Engineer: The surface this nanobody covers is a mostly helical patch, a mix of charged and nonpolar side chains, together with the N-terminal loop. It belongs to large ribosomal subunit protein uL29 from the Parcubacteria group.

Target: MKIKMTEIRTKEKPELDRILKDTREELRQLKTKAGAQDLKNVRAIRKLRLVVARVNTHMSELKTKLS

Starting nanobody: QVQLVETGGGLVQPGGSLRLSCTASGFTFSRYAMNWVRQAPGKGLEWLSGISGAGALTFYADSVKGRFTISRDNAKNTLYLQMNSLQPDDTAVYFCAKPEYGAVVFIGDLGNLAYWGQGTQVTVSS

Modelled complex:
């Protein structure tokens, strides 16, 4: 599944925290199962890291708006 | 042991609505994405919708987008599918399904769906 930055920007902090919780949990599961040669899992880990980065960017944007 | 039990199917007229429920047990429900999949008579499996473990991300097949709404109540270990504007070609057995692992990225990957309910029949007929 693609998780776009435009979708993340529609979310408030409680939803963003839930996205991070799920993303971090899936990263843990994949890192323990992934072999170095499993391309499907490597691509999934890359996508999950991108989700984390995008959520953190939006959280920073929200903090700037509140201050 | 993982168990998934669908309820809420039935006979409905075109344009009508139904809400399906899927009660889960035997695993930590909130750690896993959940999916709805249907199988029309004589046809293959069609993925319909998925929701992330904590419920913040939802995804829909184009065929049901705008008519169906997925949700979950993690306190009740229950997955829901609200189906509106039903038409005869929505007639199918509807399954809830749990992946082997994953809370987000593998939503919609039928090959990763390891546990399935028995299904609930939805029939749309005048």
């Amino acid at each position: 599944m693609k998780i776009k930055m435009t979708e993340i920007r529609t979310k408030e902090k409680p939803e963003l925290d839930r996205i991070l919780k799920d993303t971090r949990e899936e990263l843990r599961q994949l890192k323990t199962k992934a072999g170095a040669q499993d391309l499907k899992n490597v691509r999934a880990i890359r996508k999950l890291r991108l989700v984390v980065a995008r959520v953190n960017t939006h959280m920073s944007e929200l903090k700037t708006k509140l201050s | 042991q993982v168990q998934l039990v669908e309820t809420g199917g039935g006979l409905v007229q075109p344009g009508g609505s139904l809400r399906l429920s899927c009660t889960a047990s035997g695993f930590t429900f909130s750690r896993y994405a959940m999916n709805w999949v249907r199988q029309a008579p004589g046809k293959g499996l069609e993925w319909l919708s998925g929701i992330s473990g904590a419920g913040a991300l939802t995804f829909y097949a184009d065929s049901v987008k705008g008519r169906f709404t997925i949700s979950r109540d993690n306190a009740k270990n229950t997955l829901y599918l609200q189906m509106n504007s039903l038409q005869p070609d929505d007639t199918a057995v509807y399954f809830c399904a749990k992946p082997e692992y994953g809370a987000v990225v593998f939503i919609g990957d039928l090959g990763n769906l390891a546990y399935w309910g028995q299904g609930t029949q939805v029939t749309v007929s005048s």

Analyst: All the structures and outcomes here are computed predictions, with no experimental test behind them. Nanobody numbering simply runs along the chain. Its CDR2 sits by target R18 and D22, while CDR3 hydrogen-bonds through its backbone to target M1, E26 and Q29. Each mutant is built on the best design so far, the reference, and compared with it.

Engineer: In CDR3, A103 rests on target D22 and bonds through its backbone to E26, while binder I107 touches target M1. What does A103K+I107E do?

Analyst: It is predicted to destabilize the complex severely, and no reliable pose emerges. Long charged side chains may fit these packing sites poorly, though either mutation could be responsible.

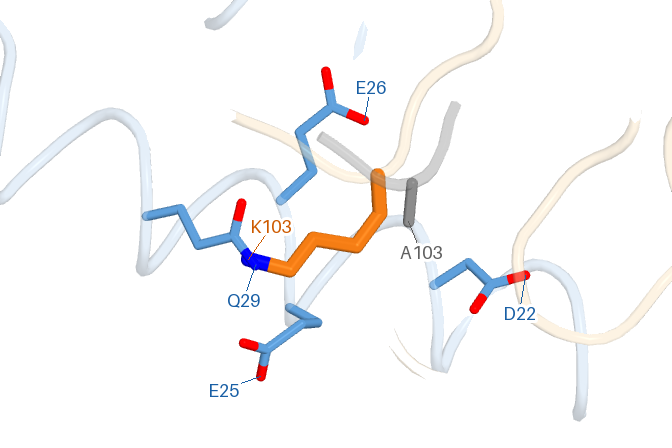
A103K, overlaid on the reference pose near target D22, E25 and E26, with the old side chain gray, the new orange and target residues blue. Each close-up shows one of several predicted models, with close polar atoms joined by dashes; some don't hold up in repeat predictions, and the text doesn't count them.

Engineer: Binder F59, in CDR2, and I107 both lean on target M1. What about F59M+I107Y?

Analyst: Predicted affinity is lower. The mutant cannot be placed with confidence, so it is only a guess that the packing around M1 depends on side-chain shape.

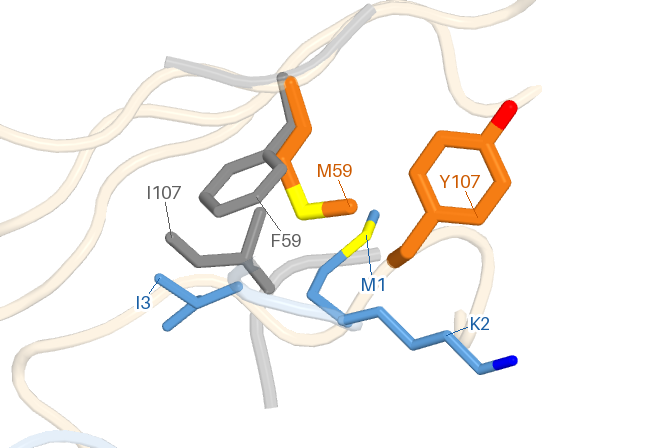
F59M+I107Y, overlaid on the reference pose beside target M1, K2 and I3.

Engineer: In CDR3, V105 lies against target A44, K47 and L48, and F106 against L30, K40 and A44. How does V105E+F106E fare?

Analyst: Predicted affinity is far lower, with no dependable pose. Despite the nearby lysines, adjacent glutamates probably leave this partly nonpolar patch without a hydrophobic partner.

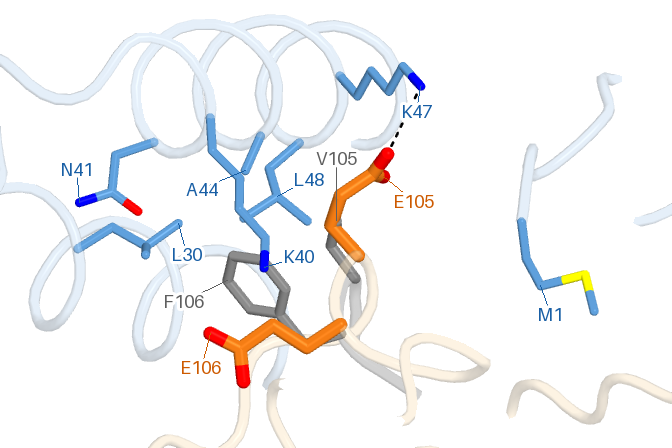
V105E+F106E among target L30, K40, A44, K47 and L48.

Engineer: Binder V104 touches target D22, and its backbone bonds to E26. What happens with V104I?

Analyst: It is predicted to stabilize the complex and becomes the reference. Isoleucine keeps those contacts and also reaches target I3 and T23. Its extra carbon likely fills space between the target's N-terminal loop and helix.

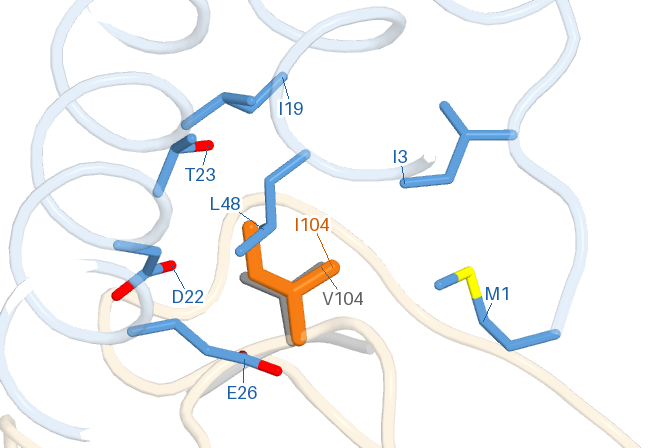
V104I with target I3, D22, T23 and E26.

Engineer: The ring of binder F106 now meets target E26, L30, K40 and A44. What about F106D alone?

Analyst: Predicted affinity is lower. Aspartate hydrogen-bonds to the backbone of target M1 and gives up the ring's packing, while CDR2 contacts rearrange. In this reference, the new bond apparently does not repay the loss.

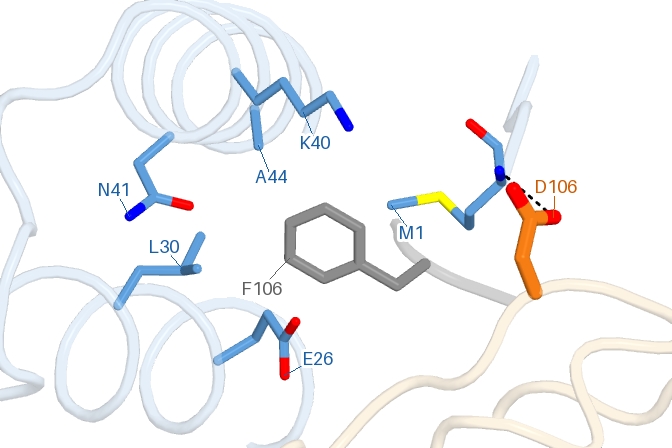
F106D with target M1, E26, L30, K40 and A44.

Engineer: In CDR1, R31 lies on target E25, close to the positive R28. Both it and binder G102 make backbone bonds to target Q29. And R31S+G102Y?

Analyst: That is predicted to destabilize the complex greatly, leaving no trustworthy pose. Tyrosine may not fit where glycine brings CDR3 close to the helix, but its effect cannot be separated from the serine's.

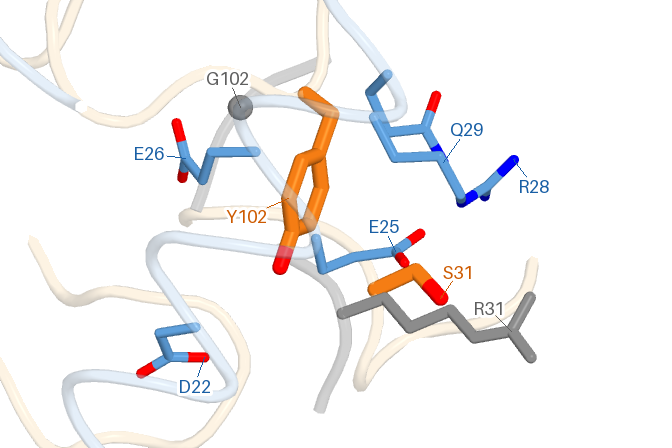
R31S+G102Y near target E25, E26, R28 and Q29.

Engineer: In CDR2, A54 touches target R18 and bonds through its backbone to D22, which binder G55 only grazes. What does A54V+G55A give?

Analyst: Much lower predicted affinity, and the placement is uncertain. Added bulk could crowd the helix, or the turn may need glycine's backbone freedom.

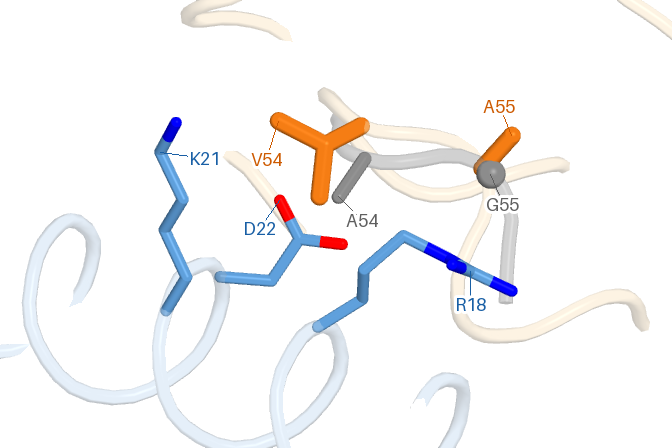
A54V+G55A beside target R18, K21 and D22.

Engineer: Binder A56 contacts target E15 and I19, with a backbone bond to K11. D109, in CDR3, forms a salt bridge with target K40. What about A56H+D109E?

Analyst: The pair is predicted to destabilize the complex. Histidine settles against target R18 and I19, glutamate pairs with K47, and the nanobody shifts so that its R31 leaves target E25 and Q29. The larger side chains seem to find partners at CDR1's expense.

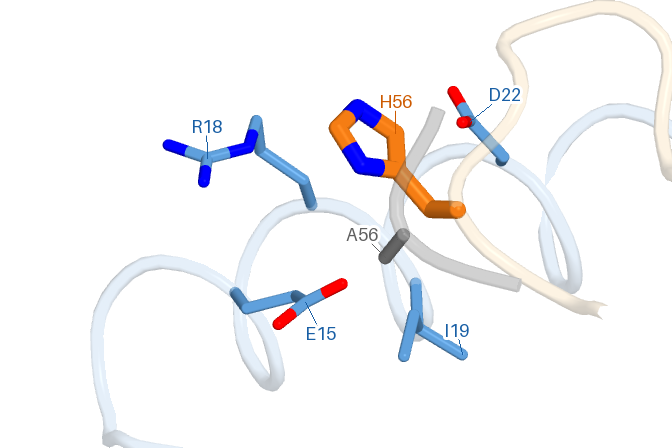
A56H with target E15, R18, I19 and D22.

Engineer: Take R31N+A54S, with binder R31 on target E25 near R28, and binder A54 against target R18 and D22. How does it compare?

Analyst: Predicted affinity is higher, and both mutations join V104I in the reference. Asparagine hydrogen-bonds to E25 and brings no positive charge toward R28. Serine adds hydrogen bonds to D22 and the backbone of R18. These polar contacts plausibly outweigh some lost packing by binder A56 and V105, though neither mutation can take the credit alone.

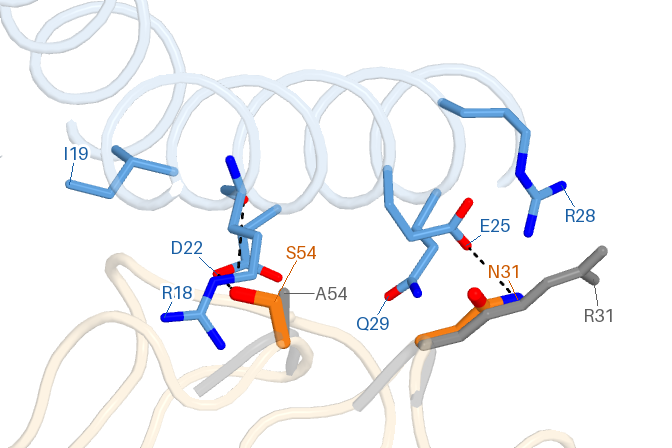
R31N+A54S with target R18, D22, E25 and R28.

Engineer: Binder S54 now holds target R18 and D22, while F106 still covers target E26, L30, K40 and A44. What does S54A+F106D do?

Analyst: Predicted affinity falls sharply. Alanine touches target R18 and K21 and keeps the backbone bond to D22, but the hydroxyl's bonds are gone. Aspartate finds no lasting partner. Weakening both loops together probably explains the drop.

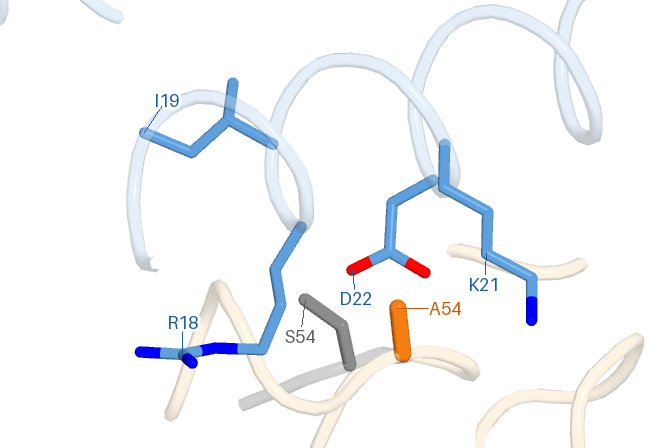
S54A beside target R18, K21 and D22.

Engineer: Binder F59 rests on target M1 and I3, and G108, in CDR3, just brushes M1. How about F59I+G108A?

Analyst: It is predicted to destabilize the complex strongly. Isoleucine retains only M1, and alanine makes no consistent contact. Binder framework residue W47 loses M1, and binder V105 loses its backbone bonds to M1 and E26. Either mutation may disturb how CDR3 seats against the target's N-terminus.

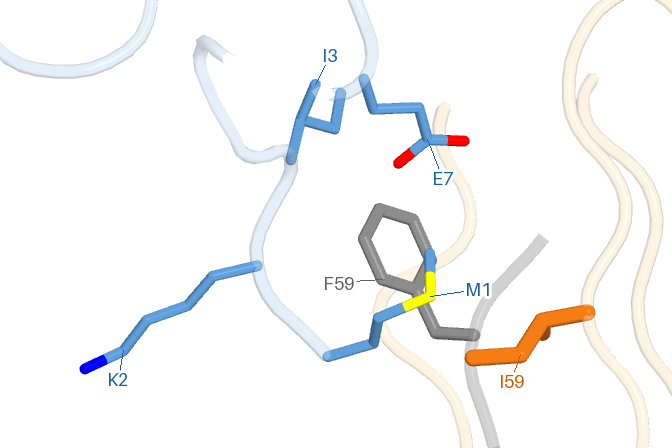
F59I with target M1, K2, I3 and E7.

Engineer: Binder V105 touches target K47 and L48, with backbone bonds to M1 and E26. Its neighbor F106 covers target E26, L30, K40 and A44. What happens with V105L+F106D?

Analyst: This mutant is predicted to stabilize the complex and becomes the reference. Leucine spreads over target E26, A44, K47 and L48, keeping the backbone bond to E26 but not to M1. Aspartate forms a salt bridge with K47, while binder Y101 loses its bond to target N41. Since F106D is unfavorable beside valine, leucine likely takes over some of the ring's packing and lets aspartate serve as a charge partner.

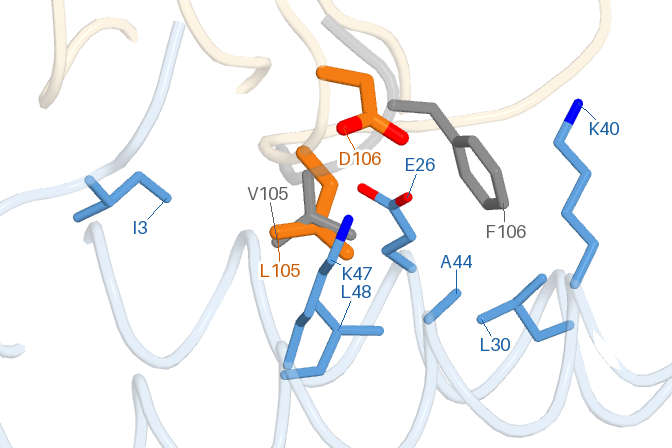
V105L+F106D among target E26, A44, K47 and L48.

Engineer: Binder S54 bonds to target R18 and D22, and I104 nestles among target I3, I19, D22 and E26. What about S54R+I104T?

Analyst: Predicted affinity is far lower. Arginine gains a salt bridge to D22 and threonine a hydrogen bond to E26, but serine's side-chain bonds and the packing against I3 and I19 disappear. The new polar pairs apparently cannot replace that close fit, although each mutation's share is unknown.

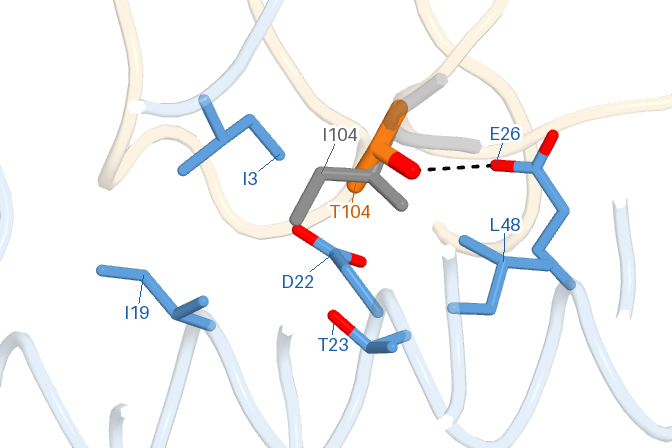
I104T with target I3, I19, D22 and E26.

Engineer: Binder N31 hydrogen-bonds to target E25 and, through its backbone, to Q29. What does N31K change?

Analyst: Predicted affinity is essentially unchanged, so the reference keeps asparagine. Lysine preserves the packing on E25 and the backbone bond, loses the side-chain bond and sits near target R28. That suggests neither the E25 bond nor the like charge matters much here.

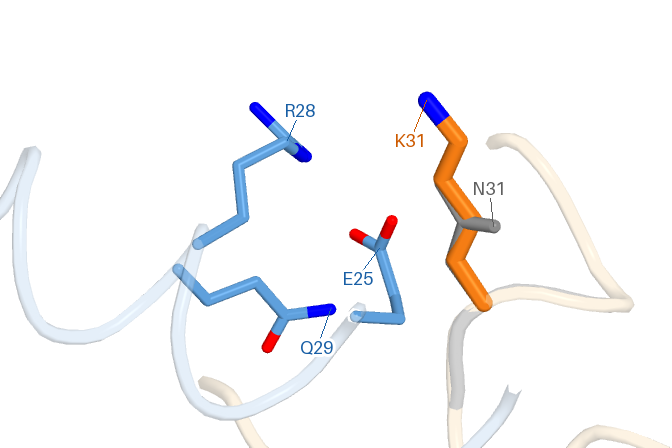
N31K beside target E25, R28 and Q29.

Engineer: Binder N31 has those same partners, and L57, in CDR2, lies across target I3 and I19. How does N31R+L57P fare?

Analyst: It is predicted to destabilize the complex heavily. Arginine sits much as lysine does, while proline keeps I19 but loses I3. Given the tolerance for lysine, proline's shorter reach and constrained backbone are the likelier cause, though this mutant does not isolate it.

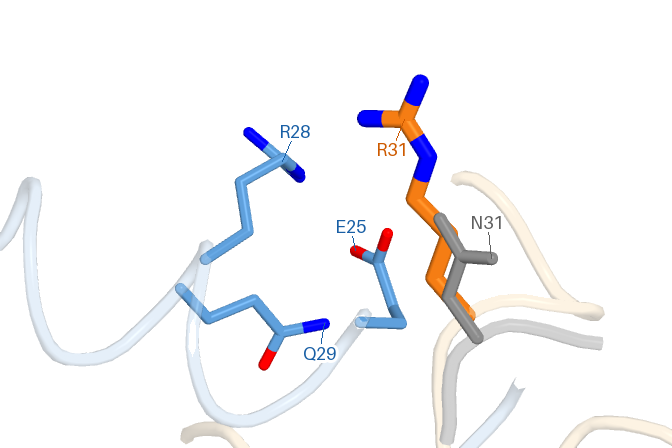
N31R beside target E25, R28 and Q29.

Engineer: Binder D106 pairs with target K47. What about D106F, with leucine now next door?

Analyst: Predicted affinity is lower, so aspartate stays. The salt bridge goes, and the ring touches target E26 and A44 without reaching L30 or K40. Binder L105 gains a backbone bond to target M1 but stops packing against E26. The preference at 106 appears to depend on its neighbor, perhaps because leucine and phenylalanine compete for the same surface.

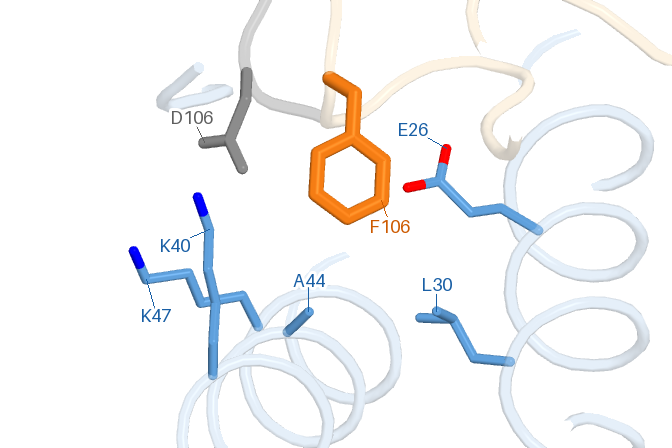
D106F with target E26, L30, K40, A44 and K47.

Engineer: Which design ranks highest overall?

Analyst: The one carrying R31N+A54S+V104I+V105L+F106D. Its predicted affinity is far higher than the starting nanobody's, and its modelled interface is moderately confident.

Final nanobody: QVQLVETGGGLVQPGGSLRLSCTASGFTFSNYAMNWVRQAPGKGLEWLSGISGSGALTFYADSVKGRFTISRDNAKNTLYLQMNSLQPDDTAVYFCAKPEYGAILDIGDLGNLAYWGQGTQVTVSS

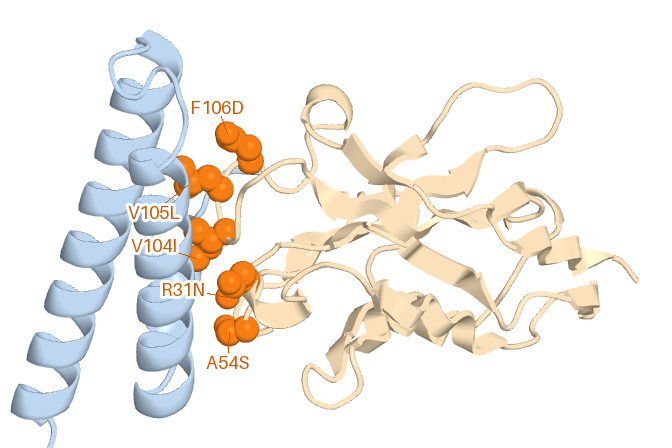
The whole final complex, with the target pale blue, the binder pale orange and side chains that differ from the start as orange spheres.

Engineer: So what does this target want from a binder?

Analyst: The predictions favor a CDR3 whose backbone lies close to the helix, with binder G102 bonding to target Q29 and positions 103 to 105 bonding to target E26. Hydrophobic side chains support it: isoleucine at 104 reaching target I3 and I19, and leucine at 105 over target A44 and L48. Beside that leucine they prefer aspartate at 106, facing target K47, whereas beside valine they prefer phenylalanine.

In CDR2, the favored designs have a small hydrogen-bonding serine at 54 for target R18 and D22, and keep L57 and F59 against target I3, I19 and M1. Binder position 31 is more forgiving, accepting asparagine or lysine.

The predictions disfavor mutants that put charges at 103, 105 or 107, bulk at 54 or 56, threonine at 104 or proline at 57, or that replace the glycines at 55, 102 and 108. Those warnings all come from paired mutations, so they apply most firmly to the combinations. Across the series, a new salt bridge or hydrogen bond tends to accompany higher predicted affinity only when the central hydrophobic packing survives.